User: A methionine ends the target chain and sits in the binding site. The target is a KTSC domain-containing protein from the Bacteroidota/Chlorobiota group, and the binder is a nanobody, numbered sequentially.

Target: MRIINSFIKENIKVTIFDFDLKYVIKFEFGSLEQTYKVDKLEFTNHLDLEEKIDQNFIKSVNKRFDRMSKDLSCLYM

Starting nanobody: QLQLVESGGGLVQAGGSMRLSCAASRNIAQDHLGWHRQAPGKQRELVAKILEGSTDYADSVKGRFTISRDNTKNTVYLQMNSLKVEDTAVYYCAAFVVEELRLYWGQGTQVTVSS

Co-folded model of the target and the binder:
């Protein structure tokens, strides 16, 4: 698995991996992670994929992290 | 960054009632809030917690204690009724701040229940 690119957007670390026939996209917020695997053939290249990871997509990822944070709090509380 | 300040503790007779308050320095409406207590020689234990209107209580306090909050005042409360000597402890306010993934503690307030 090879890292293609990594950047920070709205306090989320985004890492894109090249793995066989898929791109793997990992979103990180502290101790929380969301990972997606997409078929390379559905994208022209990794820049095409990165362009689709827009503000609205990041907003959805953040919404999931908010819920995940509340779930995690049950392990601490 | 978040400060939690407990108040309302003190001495009370068994069978009595007492309300603890915990004032937060910031908005806590989205966070997991709770009360823990530590009796002498014992480990700190959860008493009550509240997240999005869902509450949970330790078995030893069910039916006697009520957690609530007032988001307009950034305050969480613990109403303690039918107090027993075994409720004697230091009570700590706790908040898990969802946006920080971090647990904060107050300094504690002593509750002493005399027979």

How do they meet?

Reply: Every structure and outcome here is predicted rather than measured. That methionine, target M77, touches binder H32, K49, A94 and F96. The nanobody's three binding loops, the CDRs, cover the preceding helix around target K70 and S73, while binder L101 reaches a patch around target F29. Each trial is compared with the incumbent, the best design so far.

User: What does the mutation H32I do?

Reply: H32I is predicted to impair binding. This CDR1 histidine hydrogen-bonds to target S73 and rests against C74 and M77. An isoleucine side chain cannot make that bond, which may explain the loss, though the variant has no reliable pose.

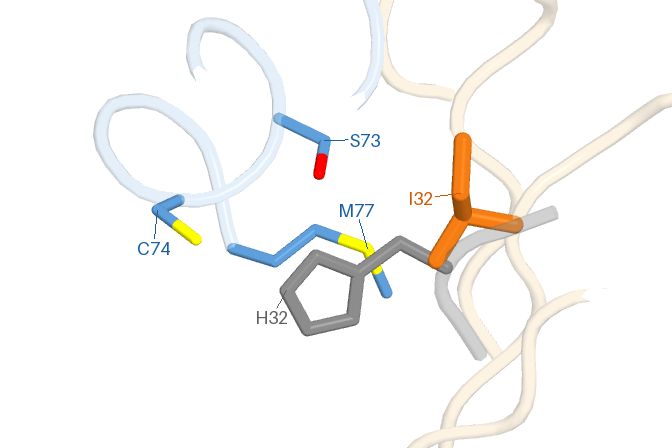
H32I beside target S73, C74 and M77, with the old side chain gray, the new orange and target residues blue. Dashes in these pictures mark polar contacts in a single prediction; a bond that most other predictions lack is treated as absent in the text.

User: And L33P/L101Y?

Reply: L33P/L101Y scores far below the incumbent. Binder L33 only grazes target M77, whereas L101, in CDR3, nestles against target F29, G30, L32 and S69. The new contacts are uncertain: tyrosine may be too bulky, or proline may distort CDR1.

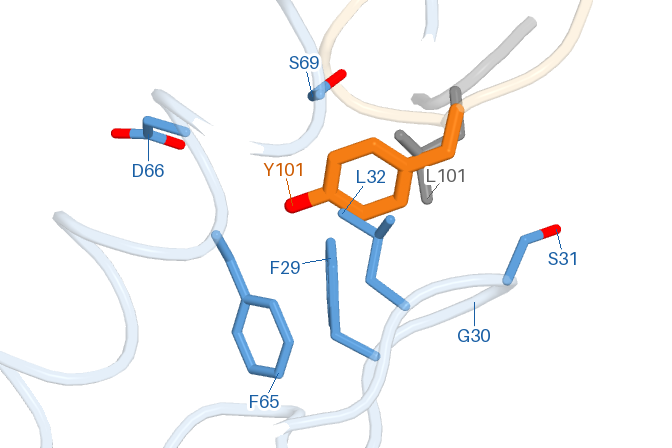
L101Y near target F29, G30, L32 and S69.

User: How about H32M/E52D?

Reply: Predicted affinity is lower with H32M/E52D. Binder E52, in CDR2, forms a salt bridge with target K70. Aspartate has less reach and methionine lacks histidine's polar ring, but no dependable structure shows which matters.

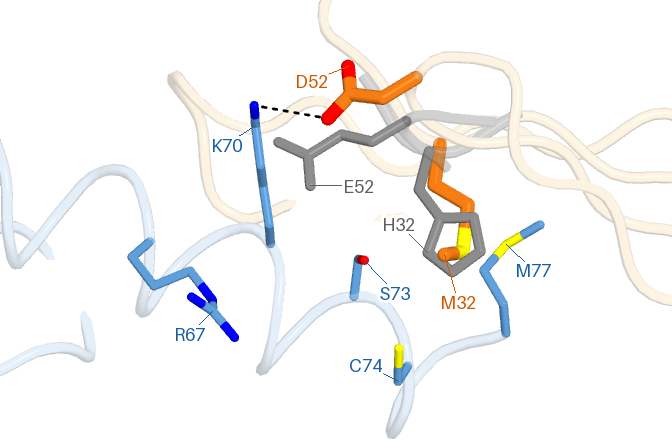
H32M/E52D with target R67, K70, S73 and M77.

User: What happens with Q30D/F96K?

Reply: Q30D/F96K is predicted to bind much worse. Binder Q30 hydrogen-bonds to target K70, and F96 lies against target S73, Y76 and M77. The variant's placement is unclear, but putting a charge on that largely nonpolar surface is plausibly costly.

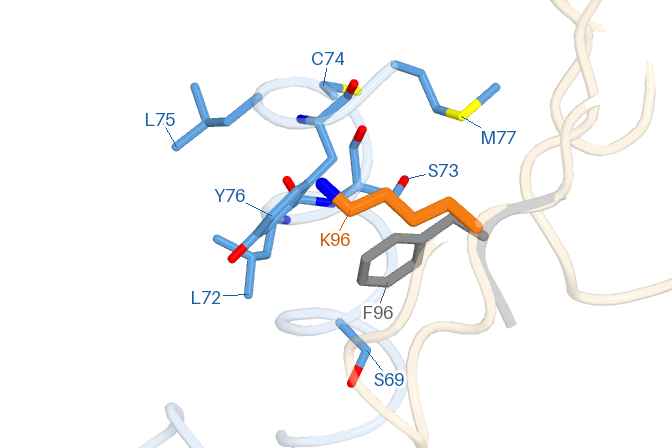
F96K laid onto the earlier pose, near target S73, Y76 and M77.

User: And V98D/L101P?

Reply: V98D/L101P scores below the incumbent. Binder V98 contacts target S69 and K70, so both mutations replace hydrophobic CDR3 side chains that touch the target. Lost packing or a proline-constrained loop could be responsible, though the pose is unresolved.

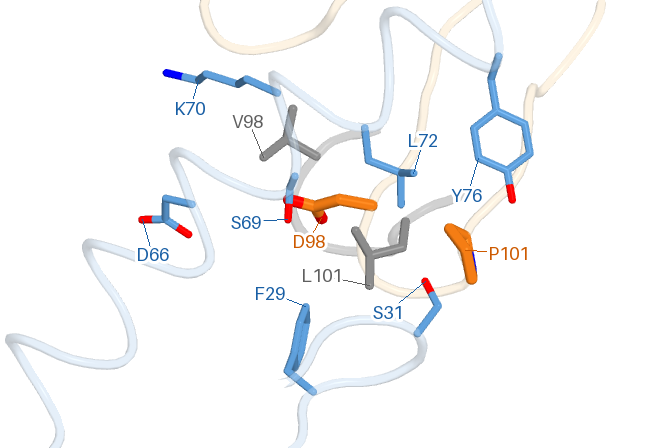
V98D/L101P laid onto the earlier pose, near target F29, S69 and K70.

User: What about L33V/E99R?

Reply: L33V/E99R is predicted to improve binding and becomes the incumbent. Binder E99, in CDR3, only brushes target F29, but arginine forms a salt bridge with target D66. Binder position 33 stays marginal, so the charge reversal is the likelier cause, although it is not tested alone.

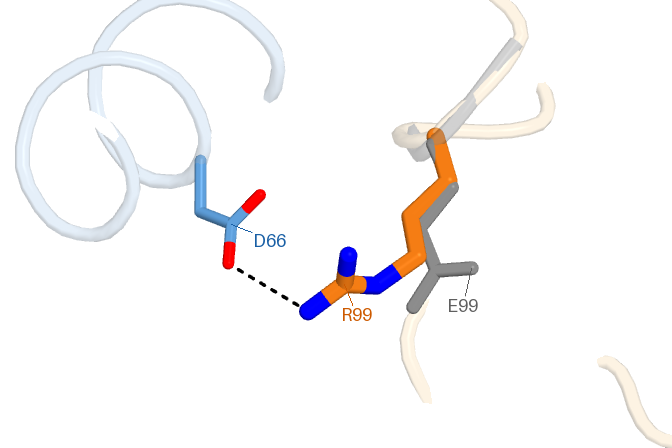
E99R beside target D66.

User: And V33T/R99K?

Reply: V33T/R99K scores above the incumbent, and both mutations carry forward. Lysine keeps the bridge to target D66, threonine still only skims target M77, and binder A94 regains its contact with that methionine. These similar contacts do not clearly explain the gain.

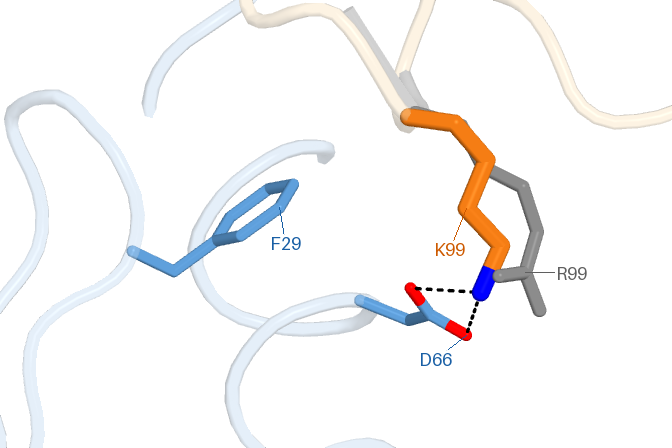
R99K with target F29 and D66.

User: How does L51I/E52D fare?

Reply: L51I/E52D is predicted to diminish binding sharply. In the incumbent, binder L51 leans on target K70, while E52 now pairs with both target R67 and K70. Earlier branching and a shorter acid could spoil this CDR2 fit, but the new arrangement is uncertain.

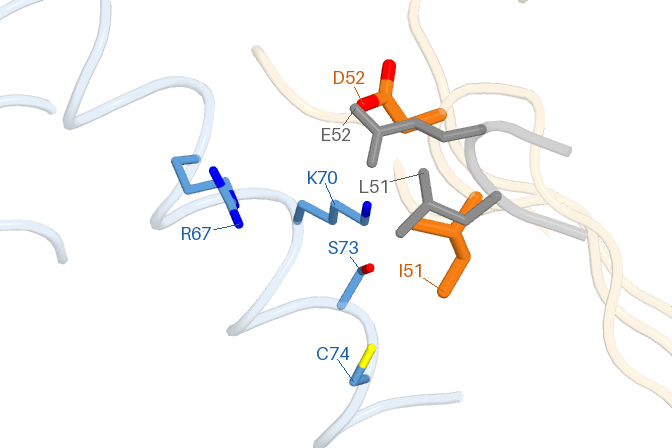
L51I/E52D near target R67 and K70.

User: And E52I/K99Y?

Reply: Predicted affinity is far lower with E52I/K99Y. No trustworthy pose emerges, but neither new side chain is charged, so the salt bridges to target D66, R67 and K70 cannot persist. That probably contributes.

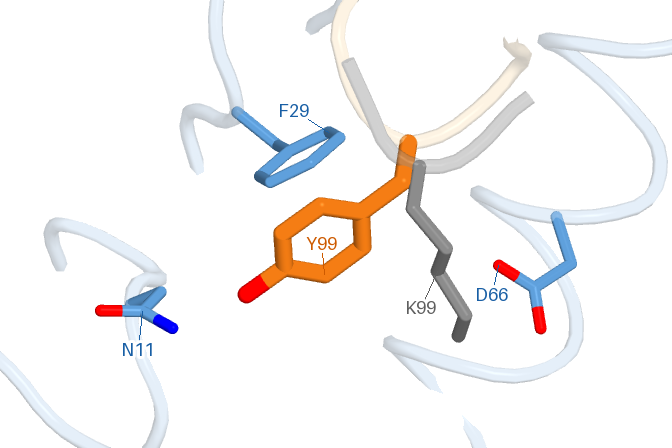
K99Y laid onto the earlier pose, near target N11, F29 and D66.

User: What does H32M/V98T do?

Reply: H32M/V98T is predicted to bind worse. Methionine still touches target S73 and M77 but loses the S73 hydrogen bond and the C74 contact. Threonine keeps valine's backbone hydrogen bond to target S69 and its contacts with D66 and K70, while giving up packing against S69. Either loss could matter.

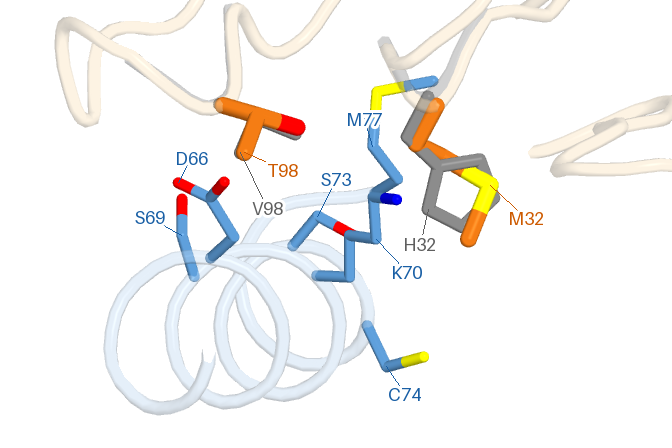
H32M/V98T with target S69, K70, S73 and M77.

User: And E52D/V98D?

Reply: E52D/V98D scores far below the incumbent. Binder D52 holds target K70 but loses R67. Binder D98 adds a salt bridge to target K70 and a hydrogen bond to S69. These gains may not repay the lost bridge and the cost of stripping water from a charged group.

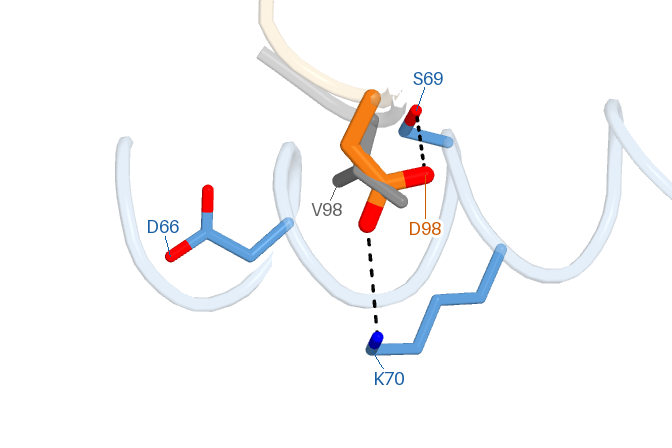
V98D beside target D66, S69 and K70.

User: What about E52D/L101D?

Reply: E52D/L101D is predicted to impair binding severely. The bridge to target R67 disappears again. Binder D101 hydrogen-bonds to target S31 but abandons leucine's packing against F29, G30, L32 and S69. Polar bonds may be a poor substitute there, though the two mutations' effects cannot be separated.

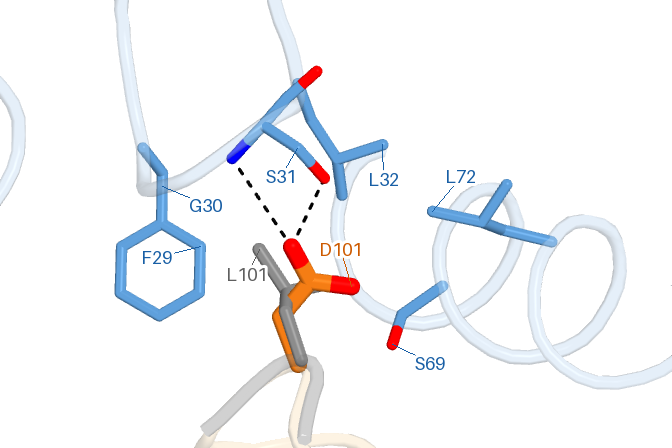
L101D among target F29, G30, S31 and L32.

User: And H32F/K99L?

Reply: With H32F/K99L, predicted affinity is much lower. Phenylalanine retains a ring but cannot replace the hydrogen bond to target S73, and leucine has no charge for target D66. Both explanations rest on chemistry, since the variant cannot be placed reliably.

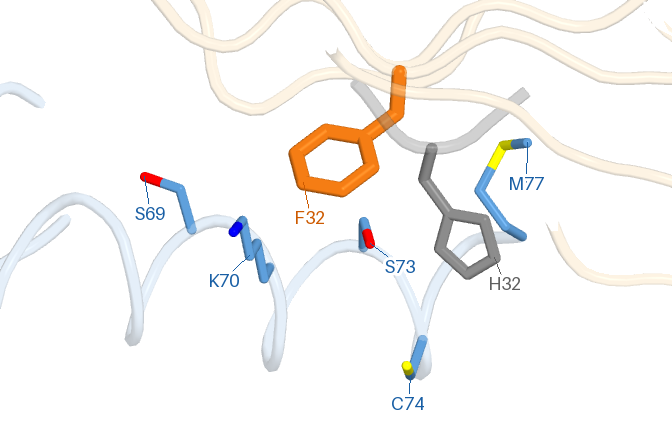
H32F near target S73, C74 and M77.

User: How does I28T/V98T compare?

Reply: I28T/V98T scores about level with the incumbent, which stays. Binder position 28, in CDR1, has no lasting target contact either way, and T98 keeps the backbone bond to target S69. Threonine, shaped like valine, seems tolerated, which points to H32M as the likelier problem in H32M/V98T.

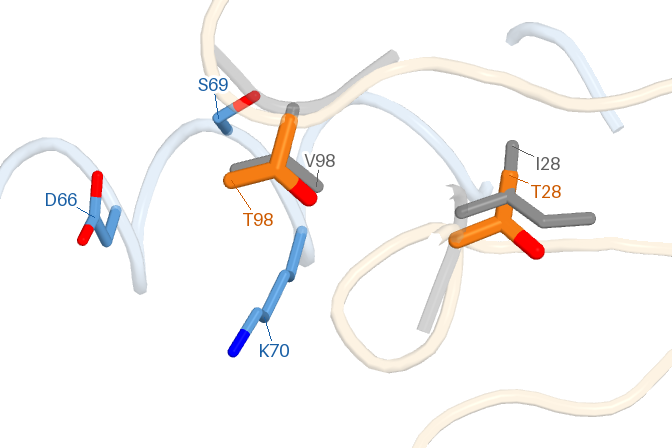
I28T/V98T with target D66, S69 and K70.

User: And H32L/K99R?

Reply: H32L/K99R is predicted to bind far worse. Arginine preserves the bridge to target D66, but leucine loses the target S73 hydrogen bond and C74 contact. Binder K49 and F96 also come away from target M77. Histidine may help seat its neighbours, though arginine could share the blame.

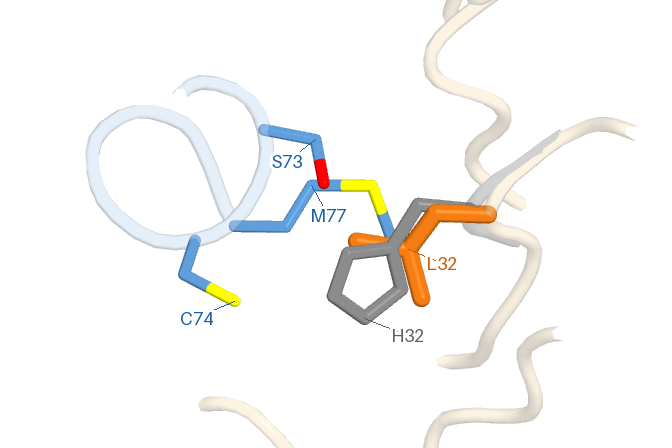
H32L beside target S73, C74 and M77.

User: What does F96W do?

Reply: F96W is predicted to boost binding and joins the incumbent. Tryptophan keeps the contacts with target S73, Y76 and M77, extends to L72, and hydrogen-bonds to S69, including its backbone. Binder K99 also settles against target D66. This single mutation earns the credit, probably because the larger ring covers more surface and brings an NH donor.

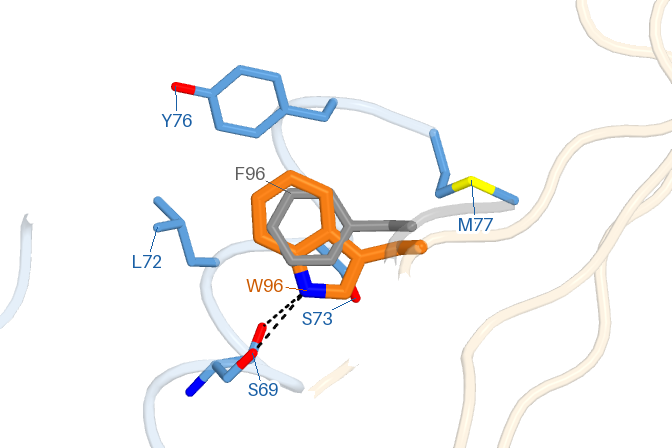
F96W with target S69, L72, S73, Y76 and M77.

User: And W96I/V98K?

Reply: W96I/V98K scores far below the incumbent. Isoleucine lacks tryptophan's broad ring and its donor for target S69, while lysine puts a positive charge where valine touches target K70. Either could hurt, but the pose is too uncertain to say.

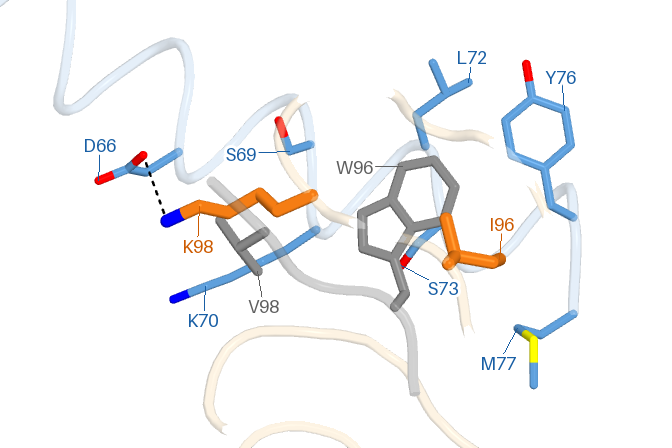
W96I/V98K near target S69, K70, Y76 and M77.

User: Which design ranks highest, and what does this target want?

Reply: The best carries L33T/F96W/E99K relative to the start, scores far above it, and has a confidently predicted interface.

Its sequence: QLQLVESGGGLVQAGGSMRLSCAASRNIAQDHTGWHRQAPGKQRELVAKILEGSTDYADSVKGRFTISRDNTKNTVYLQMNSLKVEDTAVYYCAAWVVKELRLYWGQGTQVTVSS

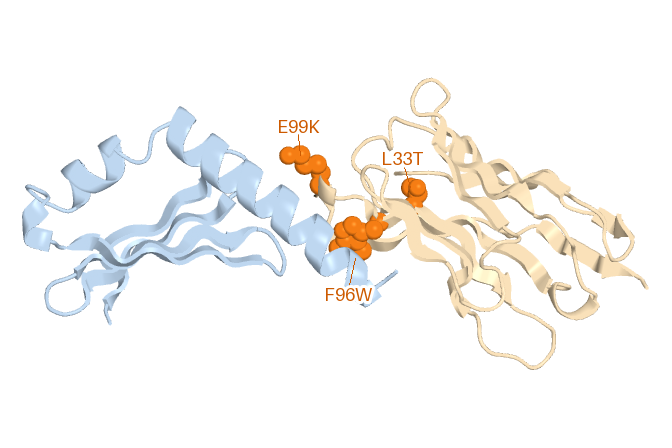
The final complex, with the target pale blue, the binder pale orange and side chains differing from the start as orange spheres.

The predictions favor rings that both pack and hydrogen-bond along the target helix: binder H32 at target S73, and binder W96 spanning target S69 to M77. Binder K49 and A94 add contacts around that methionine.

They also favor complementary charges, with binder K99 facing target D66 and binder E52 long enough to reach both target R67 and K70. Elsewhere, aliphatic packing is preferred: binder L51 on target K70, binder L101 on the target F29 patch, and a compact, uncharged valine or threonine at binder position 98.

Designs rank lower when they replace binder H32 with a nonpolar residue, shorten or neutralize E52, remove the ring at 96 or the positive charge at 99, charge position 98, or replace L101. Most of those mutations come in pairs, so the preferences at binder positions 32 and 96 have the most direct support.